Researcher: The target is a DUF5329 domain-containing protein from Cellvibrionaceae.

Target sequence: MLVSSHAATAADQQTEAEREIQYLITFVADSGASFVRNGTAHDAKEAAGHLAMKYRNASRYAKTADDFIDNLASKSSITRRLYTVTTADGRELTASEWLHSALDEYRQSVSASSP

Starting minibinder: EEEEEEEEEEIARLNRIASALEKAFQAIIDPDLSLEEKEAAAREVFRQLLGPEAAEELIREVTRELRSYPGGDEKAYLERIRRIFLRALDEIAQ

Predicted starting complex, target first:
Amino acid sequence: MLVSSHAATAADQQTEAEREIQYLITFVADSGASFVRNGTAHDAKEAAGHLAMKYRNASRYAKTADDFIDNLASKSSITRRLYTVTTADGRELTASEWLHSALDEYRQSVSASSP
Amino acid sequence: EEEEEEEEEEIARLNRIASALEKAFQAIIDPDLSLEEKEAAAREVFRQLLGPEAAEELIREVTRELRSYPGGDEKAYLERIRRIFLRALDEIAQ
């Protein structure tokens, strides 16, 4: 018996968090945005790679996509200065605001397809 | 124009410093690196960026923290090491 209702529920929750985090990393990679970390601008692919590396190193602090954003993707591990983003259309905001907005939109789209 | 060029050079210097410190700190966080590898990462970055007396002091402090961590409260130990790295950054930025 590989899958049962309660085992599928636990796997679904873990898979959902991993799916959401992967969605966010891919969202960053494909965004064309510019990320600023401690005064250094990075293109979207470099930024996504950095976030993926932080997740690999510290997934124990990112049990949900919200935790991933708040603990890993929003600020420098040393200075705690907020990462900022300039989107491809020129909008400036924090990485936290941008990623939480993206996550909310993703979750809303998934919820809208459920009763 | 001249102000922009000077700012870019300053930003580039600070970027290289922050990048080097961040890389070493990510080594500290990485659960797959050995104690020796973590100590080497801190030693190399501090010796690269600081005068010898300041470097050796901070290396000693990080080494003490790394060696005192028996697998207990990881957040607290990483916070203590983060503060050591932040002191290095502040000193370099002075």

All structures and effects on binding here are computed predictions, not measurements.

The first mutant is A18V/P31R. The binder's A18, in helix 1, rests against the target's N38, and its loop residue P31 against the target's N57. What happens?

Modeller: The predicted effect is strongly negative, with no reliable binding pose. Both side chains grow and the loop loses a rigid proline, but neither substitution can be singled out. The starting design remains the parent, the best so far.

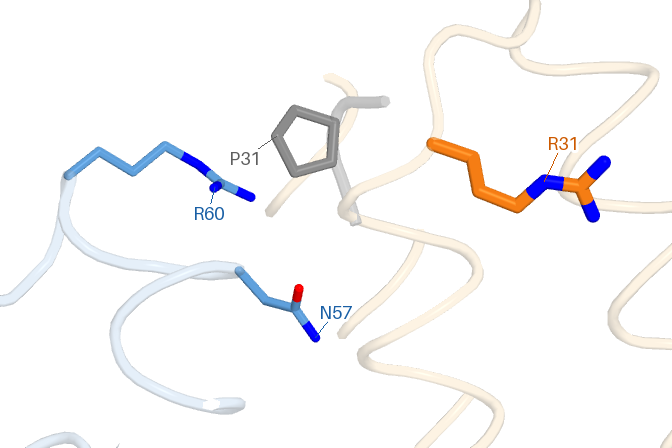
Binder substitution P31R with target N57 and R60, showing the old side chain in gray, the new in orange and target residues in blue. In every panel, a dashed line is a polar contact in that particular model; only those that persist from model to model count as bonds in the text.

Researcher: What about L21V/P31F? The binder's L21, in helix 1, only grazes target I78, while P31 meets N57.

Modeller: This pair is predicted to be severely damaging, leaving the complex unresolved. Valine is shorter than leucine and less suited to helices, which might matter, though the loop change could equally contribute.

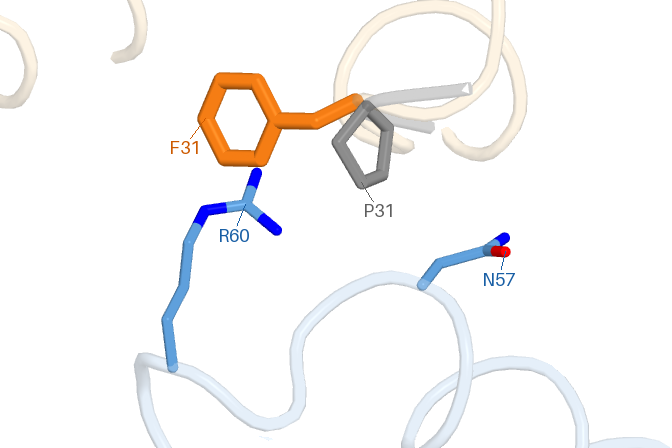
P31F with target N57 and R60.

Researcher: Next is Q26F/P31T. The binder's Q26, in helix 1, lies against target M53 and hydrogen-bonds to N57 and S77, and P31 again starts beside N57.

Modeller: No dependable pose emerges, and the predicted effect is very negative. A rigid aromatic ring may fit poorly at 26, but the accompanying loop substitution leaves that uncertain.

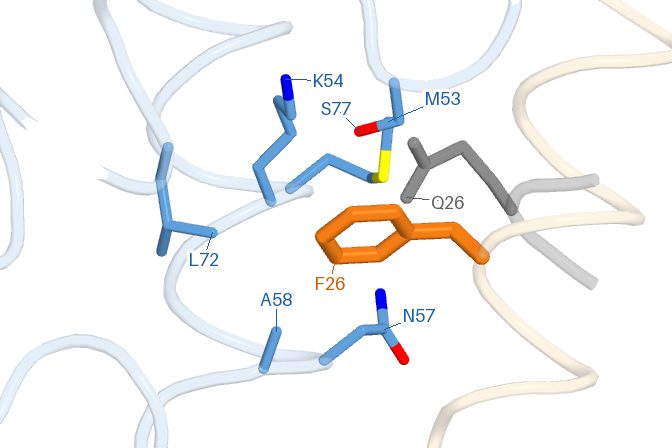
Q26F among target M53, K54, N57, A58, L72 and S77.

Researcher: And F25A/E79Y? The binder's F25, in helix 1, covers target S77 and I78. Its E79, in helix 4, forms a salt bridge with target R80.

Modeller: It is predicted to be highly damaging, with no credible placement on the target. Alanine removes a broad nonpolar surface and tyrosine removes the charge facing R80, so either loss could explain it.

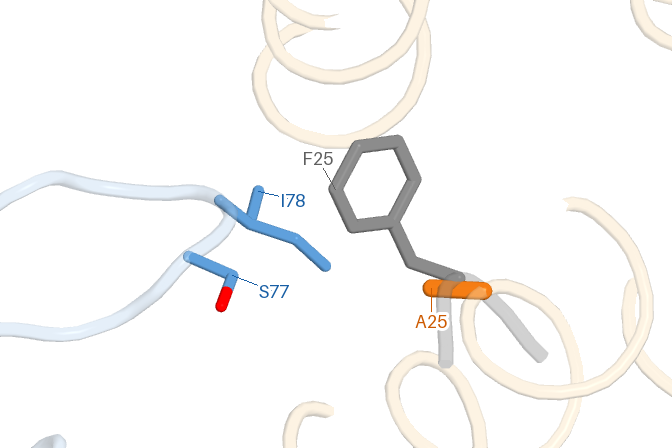
F25A with target S77 and I78.

Researcher: How does Q26M/I29V fare? Binder Q26 meets target M53, N57 and S77. I29, late in helix 1, leans on N57 and bonds to R60 through its backbone.

Modeller: The predicted effect is positive, and this becomes the parent. M26 lies against target M53 and K54, with a backbone hydrogen bond to N57. V29 touches A58 and keeps the R60 bond. Elsewhere, binder E22 gains salt bridges to R37 and K54, and P31 moves from N57 to R60. Flexible methionine plausibly suits M53 and the nonpolar stem of K54, while the smaller valine may let the helix settle, but their shares cannot be separated.

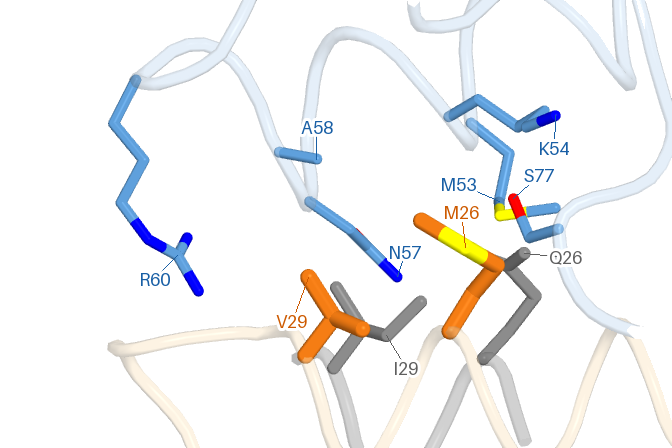
Q26M/I29V with target M53, K54, N57, A58, R60 and S77.

Researcher: Then comes F25L/F85L. The binder's F25 and its F85, in helix 4, both press on target I78, and F25 also on S77.

Modeller: The mutant loses any convincing pose and is predicted to be very damaging. Leucine is still hydrophobic, so side-chain size or shape around I78 probably matters at one or both positions.

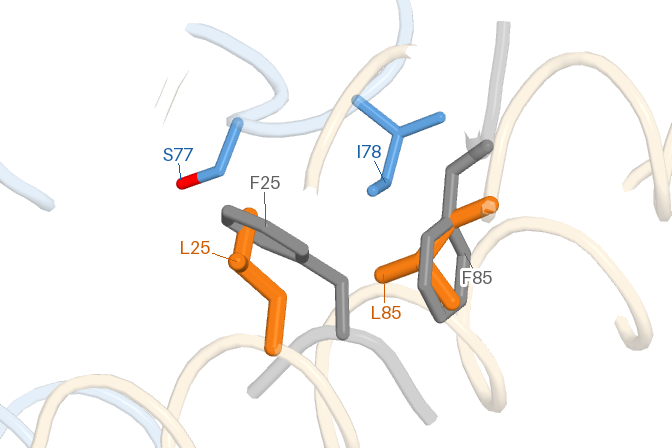
F25L/F85L with target S77 and I78.

Researcher: What of N15R/M26L? In this parent, N15 in helix 1 touches target N38 and G39, hydrogen-bonding to the N38 backbone and to R81. Binder M26 sits against M53 and K54.

Modeller: Here the predicted effect is sharply negative, without a trustworthy complex. Arginine brings bulk and positive charge near the target's R81, and branched leucine may not follow methionine's path. Either could be responsible.

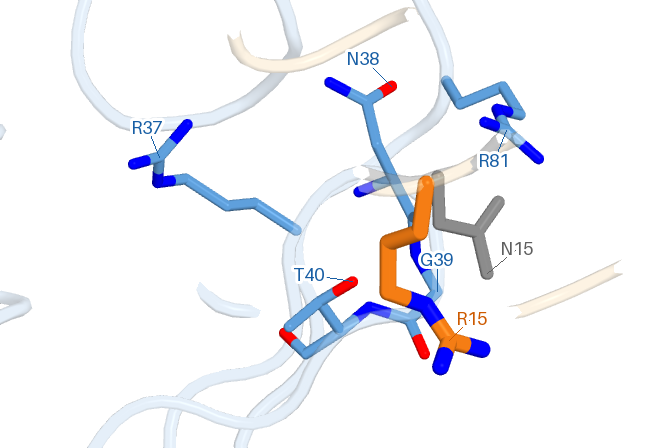
N15R with target R37, N38, G39, T40 and R81.

Researcher: Consider K23E/E74K. The binder's K23, in helix 1, just brushes target M53. Its E74, in helix 4, pairs with target R60 and hydrogen-bonds to Y61.

Modeller: Swapping these charges is predicted to be severely damaging, and the binder finds no clear position. Lysine at 74 would turn attraction to R60 into repulsion, a likely cause, although K23E is not cleared.

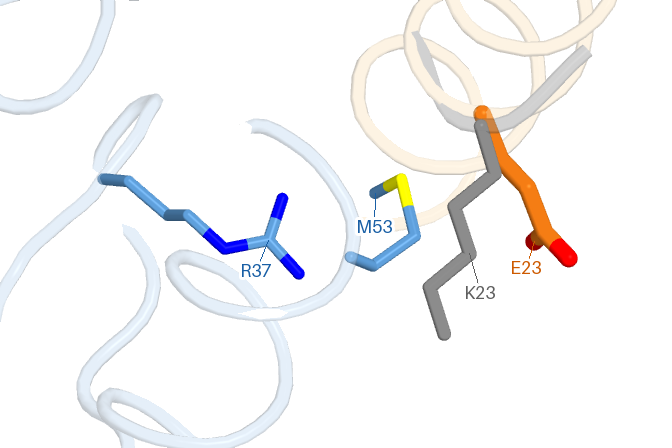
K23E with target R37 and M53.

Researcher: Next, E22P/R82L. Binder E22, in helix 1, forms salt bridges with target R37 and K54, hydrogen-bonds to N38, Y83 and the S77 backbone, and touches H50, S76 and I78. Binder R82, in helix 4, bonds to the I78 backbone and lies against I78 and the like-charged R80.

Modeller: The predicted effect is heavily negative, with no reliable pose. Proline would erase that polar network and may kink the helix, while leucine cannot supply arginine's side-chain hydrogen bond.

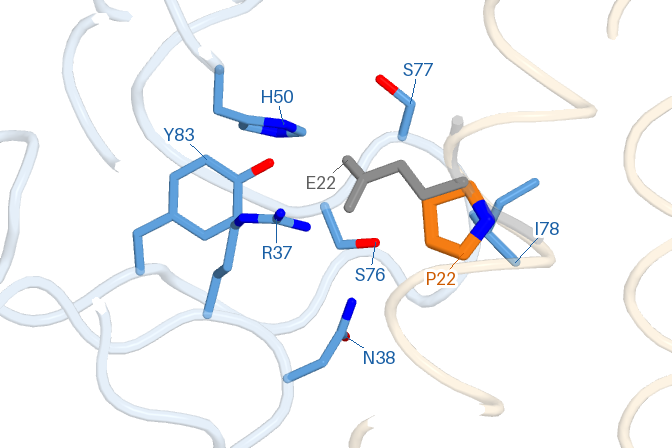
E22P with target R37, N38, H50, S76, S77, I78 and Y83.

Researcher: And S19P/L86N? The binder's S19, in helix 1, has only slight contact with target R37 and N38. Its L86, in helix 4, rests on target I78.

Modeller: The complex is left undefined, and the pair is predicted to be highly damaging. A mid-helix proline breaks backbone hydrogen bonding, and asparagine puts a polar group against nonpolar I78. Both may contribute.

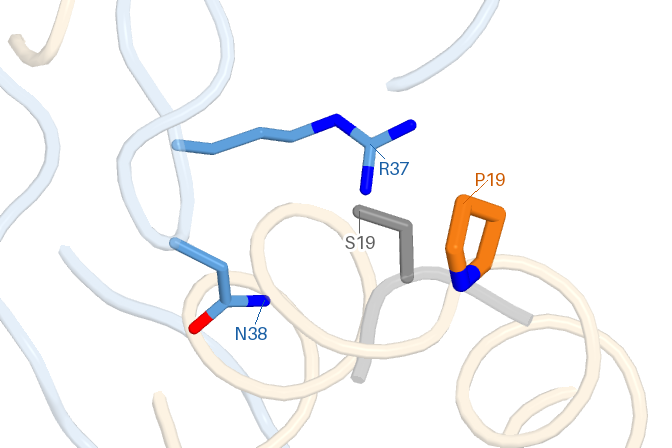
S19P with target R37 and N38.

Researcher: What does D30N/P31R do? In the loop after helix 1, binder D30 touches target N57, and P31 touches R60.

Modeller: It is predicted to be strongly advantageous and becomes the parent. N30 adds a hydrogen bond to target N57, perhaps because its amide can donate as well as accept. R31 lies against R60 despite their like charges. The binder also loses the E22 salt bridge to R37, the M26 backbone bond to N57 and the E74 bond to Y61, so the contacts do not fully explain the gain. P31R also appeared in the first mutant, so its effect seems to depend on the surrounding sequence.

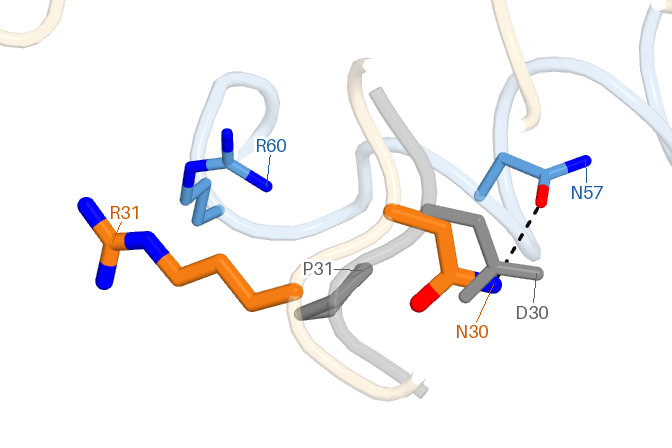
D30N/P31R with target N57 and R60.

Researcher: Now E6T/N15S. The binder's E6, in a loop near the N-terminus, makes no lasting target contact, and its N15 now rests on target T40.

Modeller: The predicted effect is positive, and both substitutions carry forward. S15 stays against target T40 and hydrogen-bonds to it and to H42, while T6 makes no stable contact. A short hydroxyl side chain seems to suit these strand residues, though T6 could act indirectly.

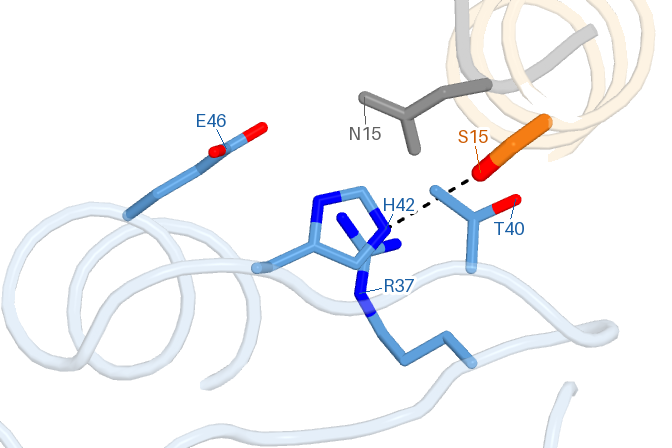
N15S with target R37, T40, H42 and E46.

Researcher: How about E37Q/F85M? Binder E37, in helix 2, has no persistent target contact, and F85 presses on target I78.

Modeller: This is predicted to be tolerated, with no clear gain, so the parent stays. Q37 remains free of the target, and M85 still meets I78, suggesting a long nonpolar side chain can stand in for the ring here. Binder E22 gains contact with I78, while S15 loses its H42 bond and K23 leaves M53.

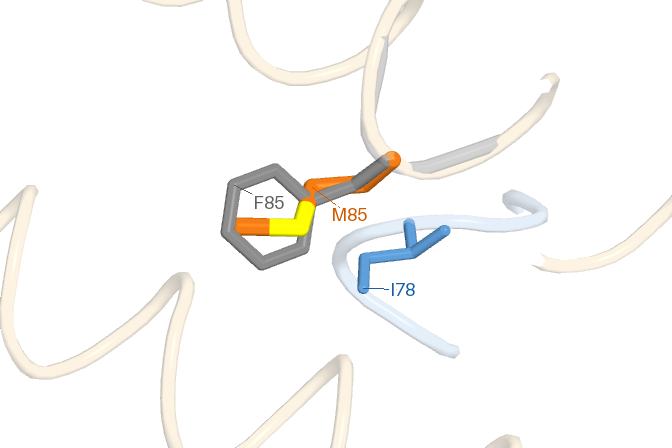
F85M with target I78.

Researcher: Next is S19N/E22Q. Binder S19 now hydrogen-bonds to target R37. E22 forms a salt bridge with K54, touches H50, and bonds to S76, Y83 and the S77 backbone.

Modeller: These modest changes have a strongly negative predicted effect, and no firm pose remains. Glutamine keeps glutamate's shape but not its charge, which suggests the acid matters. The larger asparagine at 19 might also disturb the fit at R37.

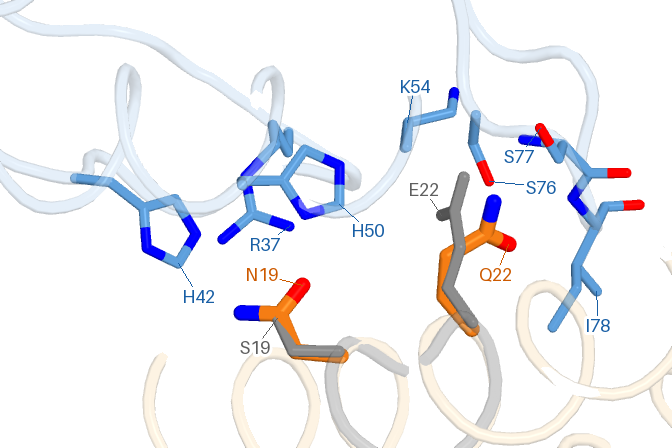
S19N/E22Q with target R37, H42, H50, K54, S76, S77 and I78.

Researcher: And I11T/S68A? The binder's I11, in helix 1, skims target T40, and its S68, in helix 3, has no consistent target contact.

Modeller: The predicted effect is neutral, and the parent is kept. T11 settles against target T40, A68 stays off the interface, and binder V29 picks up Y61. These additions apparently count for little.

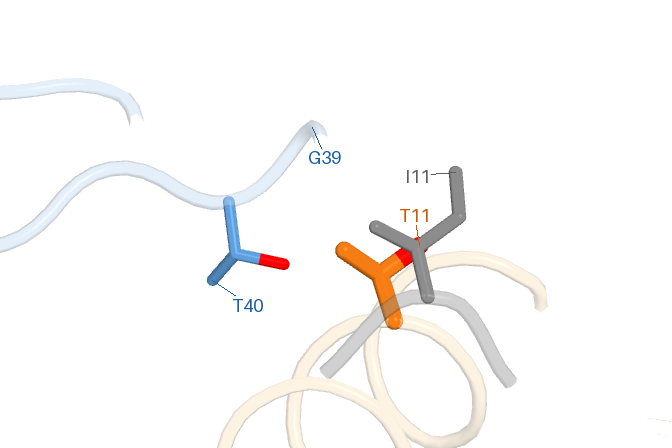
I11T with target G39 and T40.

Researcher: What about I11T/M26F? Binder I11 is again at the edge of target T40, and M26 lies against M53, K54 and N57.

Modeller: It is predicted to be damaging. T11 meets target T40, and F26 extends its reach to A58, L72 and S77. Binder E74 regains its Y61 bond and R82 touches S77, but E22 loses its packing against S76 and S77 and its bond to Y83. Since I11T was tolerated alongside S68A, phenylalanine is the likelier cause. Its ring may crowd the E22 network, so more contact need not mean a better fit.

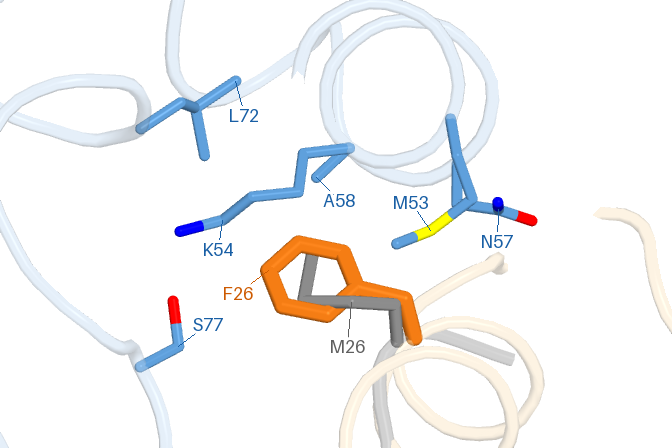
M26F among target M53, K54, N57, A58, L72 and S77.

Researcher: Then A18V/F85M. In this parent, A18 only lightly touches target N38, and F85 sits on target I78.

Modeller: The predicted effect is severely negative, with no dependable complex. F85M was tolerated beside E37Q, which points to A18V or the combination, but the contacts offer no explanation.

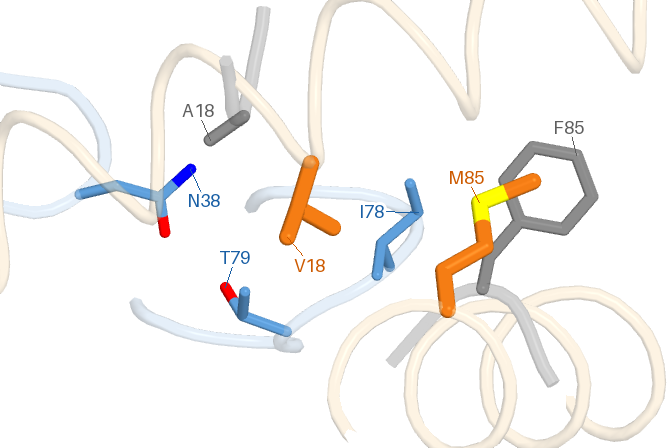
A18V/F85M with target N38, I78 and T79.

Researcher: And A12K/A18V? The binder's A12, in helix 1, has no sustained target contact, while A18 grazes target N38.

Modeller: This pair is predicted to be tolerated, and the parent stands. K12 stays clear of the target, and V18 rests against N38. Binder E22 switches its salt bridge from K54 to R37 and bonds to N38 and H50, giving up S76 packing and the S77 backbone bond. Valine can therefore fit at 18, and the earlier losses with it probably depend on the accompanying substitutions.

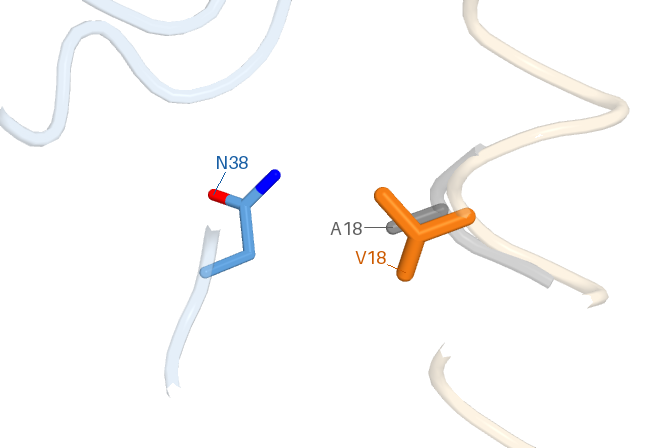
A18V with target N38.

Researcher: Which design is best overall, and what does this target want?

Modeller: The best carries E6T/N15S/Q26M/I29V/D30N/P31R. It is predicted to bind far better than the start, with a confidently modelled interface.

Final sequence: EEEEETEEEEIARLSRIASALEKAFMAIVNRDLSLEEKEAAAREVFRQLLGPEAAEELIREVTRELRSYPGGDEKAYLERIRRIFLRALDEIAQ

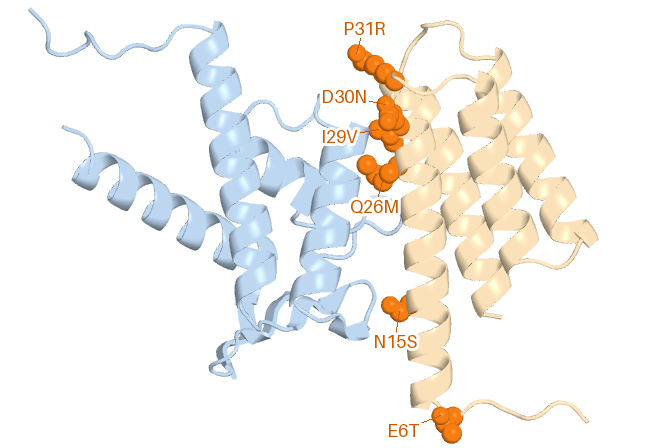
The final complex, with the target in pale blue, the binder in pale orange and side chains that differ from the start as orange spheres.

The predictions favor an intact helix 1 with glutamate at binder position 22, facing target K54, S76, S77 and Y83. Around target I78, they favor large nonpolar side chains at binder 25, 85 and 86, with R82 bonding to the I78 backbone. Flexible methionine at 26 suits target M53 and K54, and compact valine at 29 suits A58.

On the polar edges, the favored binder has serine at 15 for target T40 and H42, serine at 19 for R37, and N30 with R31 against N57 and R60. Its glutamates at 74 and 79 pair with target R60 and R80.

The predictions argue against prolines within helix 1, removing those acids, shrinking the side chains around I78 and placing an aromatic ring at 26. Because the substitutions came in pairs, these preferences are inferences, and some, as at binder positions 18 and 31, appear to depend on the rest of the sequence.